# Nanobody mutations against 2-deoxy-D-gluconate 3-dehydrogenase

The target was a bacterial 2-deoxy-D-gluconate 3-dehydrogenase. The site was a largely helical surface, mixing alanines with charged side chains and bordered by loops. The binder was a 115-residue nanobody. Every structure and outcome here came from computational prediction, and nothing was measured.

Target sequence: MDYKNMMDFRGKSVLITGGTGGIGGELARAFASCGAKVAITGRNMEAAKAVLADCRALNAEACFVSCDLLKTESIPTMVAECIDRLGRIDILCNHAGFNNRKPALEYTESEWDRLLDVDLKAVFFTAAAVARRMVDNGVRGKIINTSSVSSARGHKNLAAYAAAKGGIRQLTKVLAHEWAEYGINVNAVAPGYVVTPQTERYLSDQATRDKLLAHIPLARFGRPCDVAATALFLASEGASYITGQTVFVEGGRLID

Starting nanobody: QVQLVESGGALVQPGGSLRLSCAASGFTLSNSFLRWYRQAPGKEREWVAGMNGDTGVTSYEDSVKGRFTISRDDARNTVYLQMNSLKPEDTAVYYCNVYIGIDYWGQGTQVTVSS

This is the structural model for those sequences.
Amino acid sequence: MDYKNMMDFRGKSVLITGGTGGIGGELARAFASCGAKVAITGRNMEAAKAVLADCRALNAEACFVSCDLLKTESIPTMVAECIDRLGRIDILCNHAGFNNRKPALEYTESEWDRLLDVDLKAVFFTAAAVARRMVDNGVRGKIINTSSVSSARGHKNLAAYAAAKGGIRQLTKVLAHEWAEYGINVNAVAPGYVVTPQTERYLSDQATRDKLLAHIPLARFGRPCDVAATALFLASEGASYITGQTVFVEGGRLID
Amino acid sequence: QVQLVESGGALVQPGGSLRLSCAASGFTLSNSFLRWYRQAPGKEREWVAGMNGDTGVTSYEDSVKGRFTISRDDARNTVYLQMNSLKPEDTAVYYCNVYIGIDYWGQGTQVTVSS
Repeated sequence: MDYKNMMDFRGKSVLITGGTGGIGGELARAFASCGAKVAITGRNMEAAKAVLADCRALNAEACFVSCDLLKTESIPTMVAECIDRLGRIDILCNHAGFNNRKPALEYTESEWDRLLDVDLKAVFFTAAAVARRMVDNGVRGKIINTSSVSSARGHKNLAAYAAAKGGIRQLTKVLAHEWAEYGINVNAVAPGYVVTPQTERYLSDQATRDKLLAHIPLARFGRPCDVAATALFLASEGASYITGQTVFVEGGRLID
Repeated sequence: QVQLVESGGALVQPGGSLRLSCAASGFTLSNSFLRWYRQAPGKEREWVAGMNGDTGVTSYEDSVKGRFTISRDDARNTVYLQMNSLKPEDTAVYYCNVYIGIDYWGQGTQVTVSS
């Protein structure tokens, strides 16, 4: 094993769903900095411009492919376009998702369906579409799903989100088992409280900040790079014997 | 403590030039992505220009390419945006942004191109 070069992704192509900012944007930059070609998906090209520019400034080929993950039928078309642009997909970061904090008794069916459709259903169908192409092309690929500490801890007001992220944990095990015969690794990263543009307002409120930090042994919120470093490892050849696992990146929040 | 302070925003006539400055403190410009954004009234904030802090490789939004130049002075820990051939549509609040694992933002500086 060439241990010093395990993070060399030259010749690899990475698809990142929800790669327009926050953790997704850092995933894109992390793989680009290690020599990968990167495709990011989202609904809005303008939101992707800074991430694409950063990746290209790291000397990576980078592209944007539009996809509305609420339209399941568009997922195979998006994957095909990514392959046309990159040549292949070696690594999938199944990162797209959102949250809708609300008491369980106040959830509407449409709010539930929308969250589950993006955070769970689209994760499955994107993984399946990418894995089909990996199998057909003999690619022994890596799939990294984004779960959450909410897959392991029942916080108030997160019923739909926790169901989706818990579902991702079990889905990761099943897909790893079924796709092992193709040499495909399937794992998940499960972030805790990470500072992003999406979370900044929530985490900067002083009462919320003090309450949350009291339960984090490392005494800080995570950064997008904390998550991206784990994803890079799980996508590397050094992780080829790791499959079906969820790695929690949460500063010790879950240990008590 | 990371801080970004923009300056140099002004009222200028069409065809004029202006240089924006972003003084950075609490970190060095290496190992970062240096960026300028702008936000016109009633519009979303948009990316304008970027630079890799390690290599100096630059990139620009199509509408400003050839007119705007991002640069830096490592001794003064400062990022610049040189804006030439200014047009009324360049009127916006301009924001300095530095990415080094997370985003840091300046307060913004107003540029007005009056016809």

Residues were numbered sequentially along each chain, not by an antibody scheme. Each mutant was built on and compared with the current lead, initially the starting nanobody.

## R35G + V57R

The binder's Arg35, in CDR1, formed a salt bridge with target Asp54 and rested on Ala50, close to the like charge of Arg29. Binder Val57, in CDR2, lay against target Ala57. Replacing both was predicted to diminish binding sharply, and the starting design remained the lead.

The mutant could not be placed reliably on the target. Glycine removed the partner for Asp54, while arginine brought bulk and charge to a small nonpolar contact. Either could have been responsible.

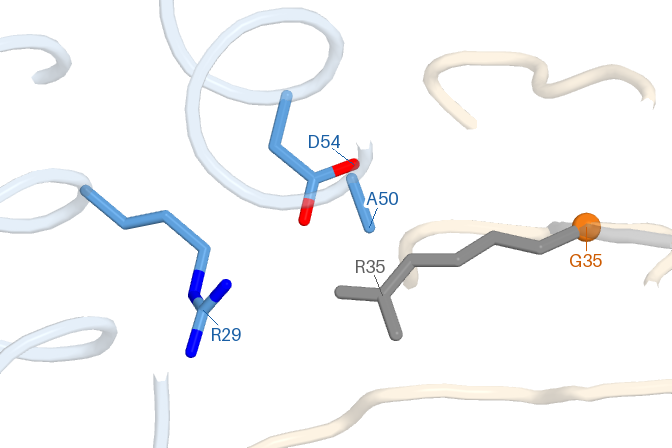
R35G overlaid on the starting pose near target Arg29, Ala50 and Asp54, with the old side chain gray, the new one orange and target residues blue. Only one of the repeated predictions is pictured each time, with dashes for its possible hydrogen bonds; some don't hold up in repeat predictions, and the text doesn't count them.

## F33I + Y99Q

The binder's Phe33, in CDR1, packed against target Arg29, Asp54 and Leu58. Its Tyr99, in CDR3, lay against target Glu26 and Arg29 and hydrogen-bonded to both. This mutant came out far behind in the prediction and was dropped.

No dependable binding mode emerged. Both mutations removed aromatic rings beside Arg29, whose flat guanidinium group is a natural partner for them, but their effects could not be separated.

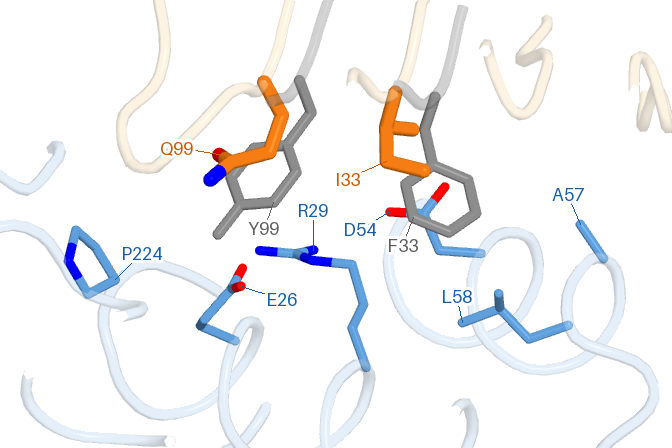
F33I and Y99Q with target Glu26, Arg29, Asp54 and Leu58.

## F33L + D103E

Leucine replaced the binder's Phe33 ring against target Arg29, Asp54 and Leu58, and glutamate replaced CDR3 Asp103, which only grazed target Pro197. The pair was expected to reduce affinity greatly, so the lead was unchanged.

The docking was too uncertain to interpret. D103E was conservative and peripheral, making the lost ring the likelier cause: leucine is hydrophobic but lacks a broad, flat face.

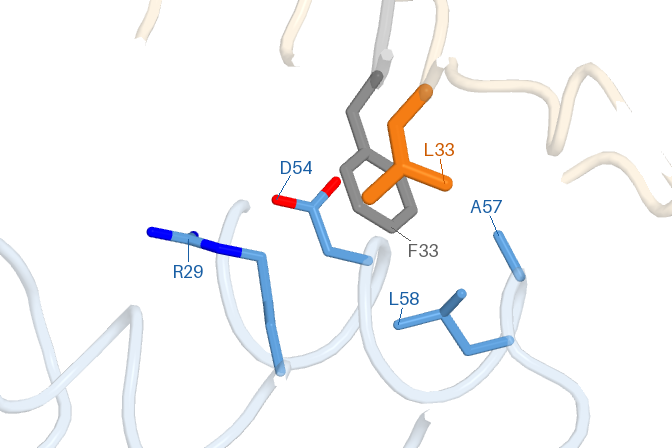
F33L beside target Arg29, Asp54, Ala57 and Leu58.

## T55S + Y99N

Binder Thr55, in CDR2, just brushed target Ala57, whereas Tyr99 packed and hydrogen-bonded with target Glu26 and Arg29. Shortening both was predicted to improve binding, and this mutant became the current lead.

Ser55 still brushed Ala57, and Asn99 made only faint contact with Glu26 and Arg29. However, binder Gly101 gained a backbone-to-backbone hydrogen bond with target Cys225. A smaller residue at 99 may have let CDR3 settle differently, although neither mutation was tested alone.

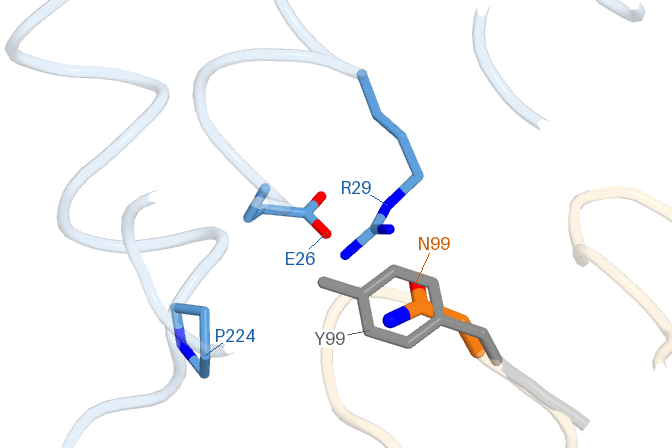
Y99N near target Glu26, Arg29 and Pro224.

## F33Q + S59R

The binder's Phe33 still sat against target Arg29, Asp54 and Leu58, and its CDR2 Ser59 lightly touched target Ala53. With glutamine and arginine in their places, the mutant was predicted to impair binding severely and was set aside.

The model found no convincing arrangement for the complex. Glutamine may have been too polar and flexible to replace the ring, and Arg59 may have crowded the helix or been repelled by target Arg56.

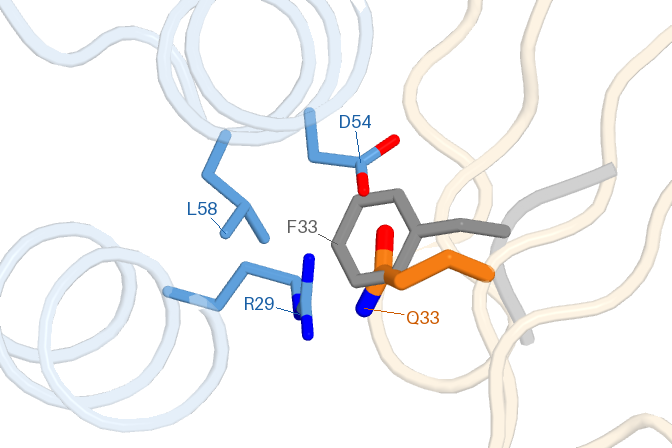
F33Q with target Arg29, Asp54 and Leu58.

## F33N

Asparagine alone replaced the binder's Phe33, the residue spanning target Arg29, Asp54 and Leu58. Affinity was expected to fall steeply, and the lead stood.

The nanobody no longer had a well-defined position. This loss belonged to position 33 alone, and suggested that a small amide could not replace the ring's packing, even with charged neighbors available for hydrogen bonding.

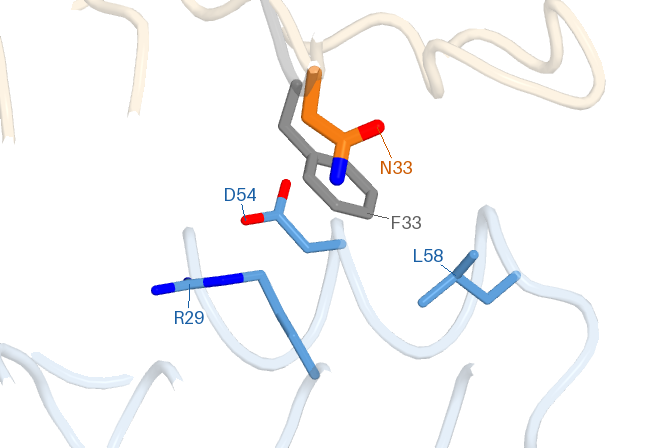
F33N superimposed on the lead's pose, with target Arg29, Asp54 and Leu58.

## F33D

Aspartate put a negative charge where binder Phe33 had met target Arg29, Asp54 and Leu58. In the prediction, it finished far behind the current lead and was discarded.

Again the placement was unreliable. Aspartate could in principle pair with Arg29, but it would also face Asp54 and leave Leu58 without a nonpolar partner. Those costs probably dominated.

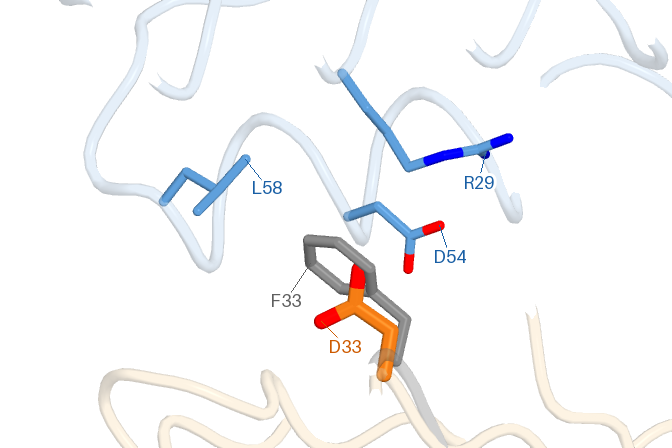
F33D laid onto the lead's pose beside target Arg29, Asp54 and Leu58.

## N99S

The binder's Asn99, only lightly touching target Glu26 and Arg29, was shortened to serine. The mutation was predicted to diminish binding, so asparagine stayed.

Ser99 grazed the same residues, and the contacts did not explain the difference. Making this position smaller was evidently not a general route to improvement.

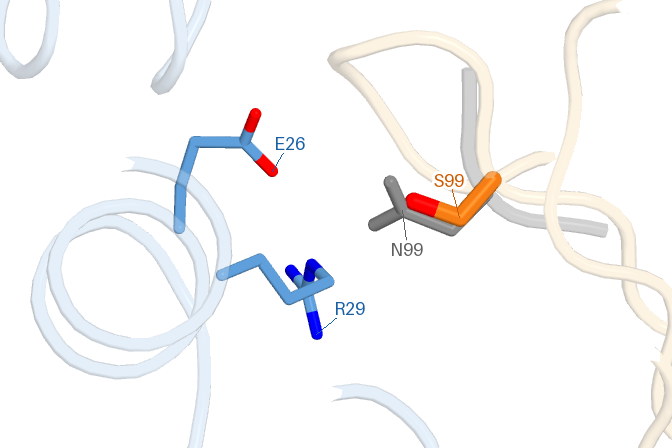
N99S near target Glu26 and Arg29.

## S59V

Binder Ser59 made only glancing contact with target Ala53. Valine here was expected to enhance affinity, and the mutant took over as the current lead.

Val59 packed against target Ala53, Arg56 and Ala57. Binder Arg35 and Asn52 gained packing with target Ala50 and Ala57, respectively, and binder Glu61 was no longer close to the like charge of target Glu46. In CDR3, Gly101 lost its hydrogen bond to target Cys225, and Ile102 lost contact with target Pro224. A compact hydrophobic side chain probably suited the alanine-rich helix face well enough to outweigh those losses.

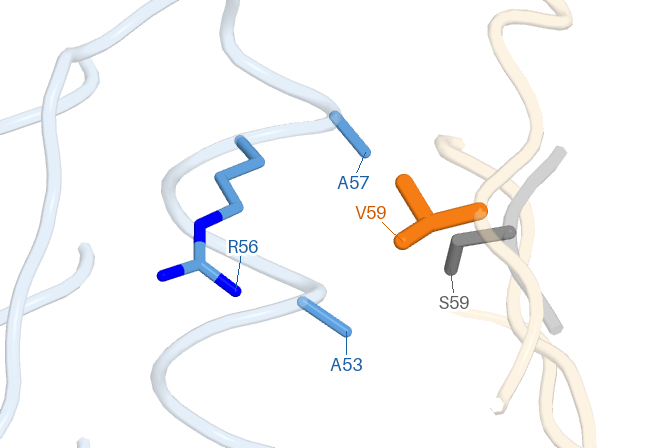
S59V with target Ala53, Arg56 and Ala57.

## T58S + I100R

Neither the binder's Thr58, in CDR2, nor its Ile100, in CDR3, had a consistent contact with the target. The double mutant came out ahead in the prediction and was carried forward.

Ser58 and Arg100 made no lasting contacts either, so the interface offered no explanation. An effect on loop shape or overall charge was possible.

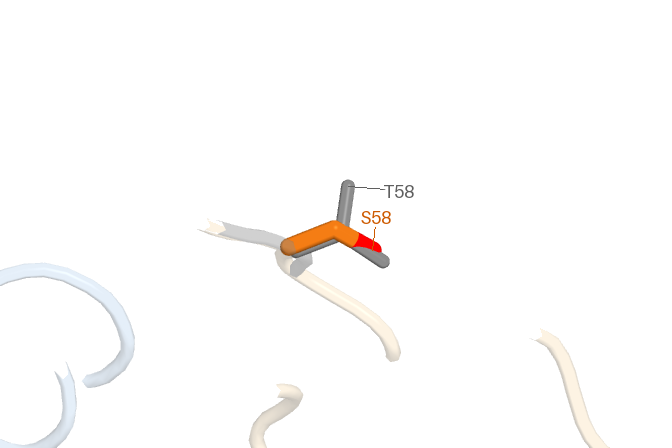
T58S, with no target residue close enough to be drawn.

## R35W + I102W

Binder Arg35 paired with target Asp54 and packed on Ala50, still near Arg29. Binder Ile102, in CDR3, rested against target Val195 and Arg223. Tryptophan at both positions was predicted to impair binding greatly, and neither was kept.

No trustworthy complex was obtained. Trp35 gave up the salt bridge, and either large ring may have been too bulky for its place.

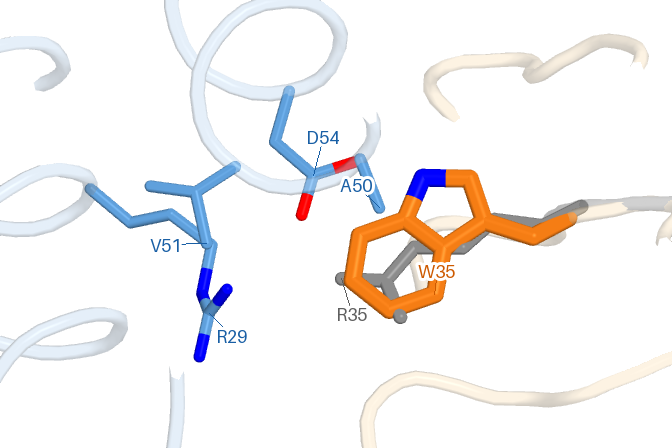
R35W overlaid on the lead's pose near target Arg29, Ala50, Val51 and Asp54.

## R35H + N99Y

The binder's Arg35 retained its salt bridge to target Asp54, its packing on Ala50 and its proximity to Arg29. Binder Asn99 by now hydrogen-bonded to target Arg29. Introducing histidine and restoring tyrosine was predicted to boost binding, giving a new lead.

His35 hydrogen-bonded to Asp54, and Tyr99 recovered its packing and hydrogen bonds with Glu26 and Arg29. Binder Ile102 lost contact with target Arg223. Histidine, usually neutral, plausibly satisfied Asp54 without repelling Arg29, though credit could not be divided between the mutations. Since an earlier pair that removed Tyr99 had also come out ahead, the tyrosine's value may have depended on its neighbors.

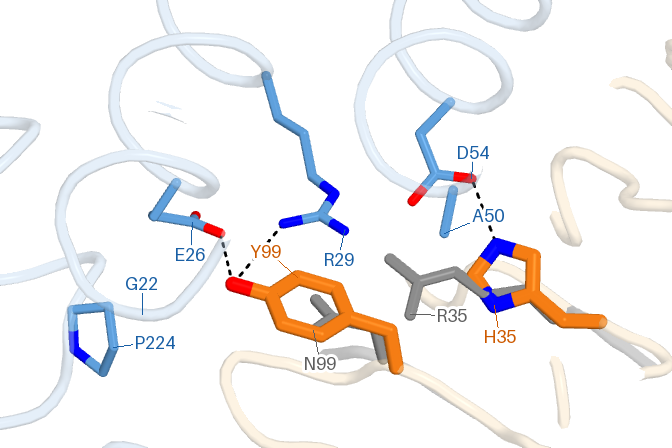
R35H and N99Y with target Glu26, Arg29, Ala50 and Asp54.

## H35K

Binder His35, hydrogen-bonded to target Asp54, was changed to lysine. This was expected to reduce affinity substantially, and histidine was retained.

Lys35 made a salt bridge with Asp54 but returned a positive charge to the vicinity of target Arg29. Binder Trp47 also lost a backbone hydrogen bond to target Glu46. Repulsion probably contributed, although arginine had been tolerated here, perhaps helped by its packing on Ala50.

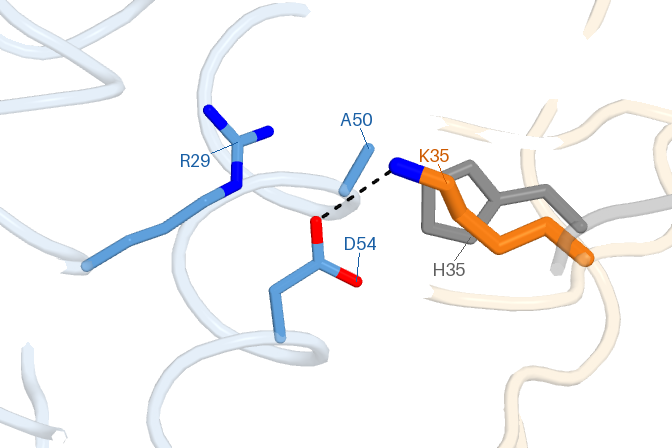
H35K beside target Arg29, Ala50 and Asp54.

## F33R + S55T

Arginine replaced binder Phe33, which packed on target Arg29, Asp54 and Leu58, and threonine returned in place of binder Ser55, which skimmed target Ala57. The mutant fell behind in the prediction and was not adopted.

Arg33 packed only against Asp54, while Thr55 skimmed Ala57 as serine had. Lost packing with Arg29 and Leu58 was the likelier cause, though it was not isolated.

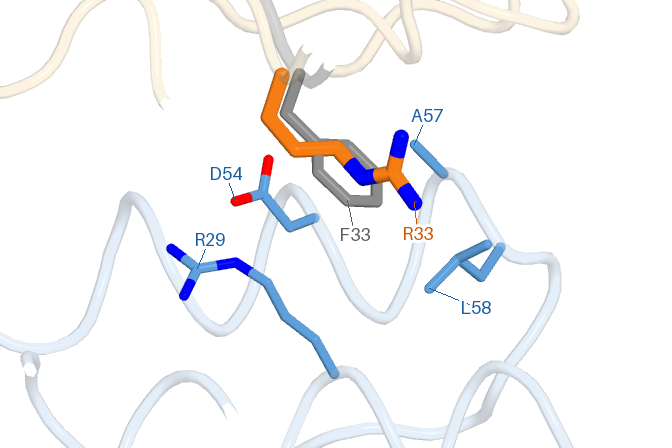
F33R with target Arg29, Asp54, Ala57 and Leu58.

## The final design and what the predictions favored

The best design was the lead obtained with R35H + N99Y. Relative to the start it carried R35H + T55S + T58S + S59V + I100R. It came out far ahead of the starting nanobody in the prediction, with a confidently modelled interface.

Final nanobody: QVQLVESGGALVQPGGSLRLSCAASGFTLSNSFLHWYRQAPGKEREWVAGMNGDSGVSVYEDSVKGRFTISRDDARNTVYLQMNSLKPEDTAVYYCNVYRGIDYWGQGTQVTVSS

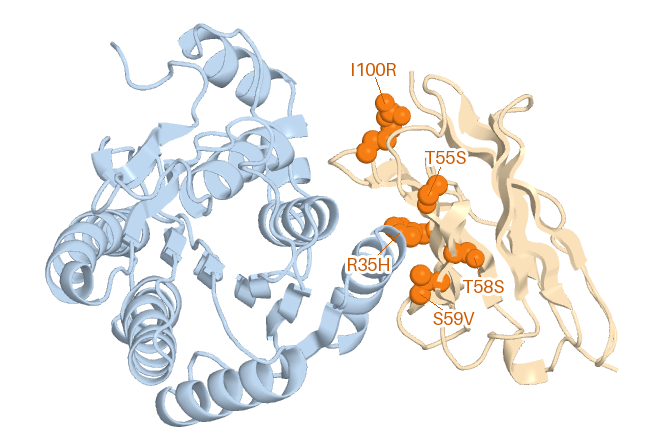
The final complex, with the target pale blue, the binder pale orange and side chains that differ from the start as orange spheres.

Around target Arg29 and Asp54, the predictions favored phenylalanine at binder position 33, where it also reached Leu58; every mutant lacking it fell behind. At 35 they favored histidine as a hydrogen-bond partner for Asp54. Alongside it, Tyr99 engaged target Glu26 and Arg29, although asparagine had also served in earlier leads.

Along the target's alanine-rich helix, the predictions favored nonpolar packing, most clearly from binder Val59. Binder Trp47 covered target Lys49, Ala50 and Ala53, while binder Val57 and Asn52 met target Ala57, the asparagine hydrogen-bonding to its backbone. Binder Glu61 paired with target Lys49, and binder Ile102 rested on target Val195. Trp47, Asn52 and Glu61 were never varied, so their importance was inferred from contacts alone.

The clearest things to avoid in the binder were small polar or acidic residues at 33, lysine at 35 and serine at 99. Glycine or tryptophan at 35, arginine at 57 or 59 and tryptophan at 102 were also suspect, but appeared only in pairs. For this surface, the predictions favored close packing and hydrogen bonds that added no positive charge next to target Arg29.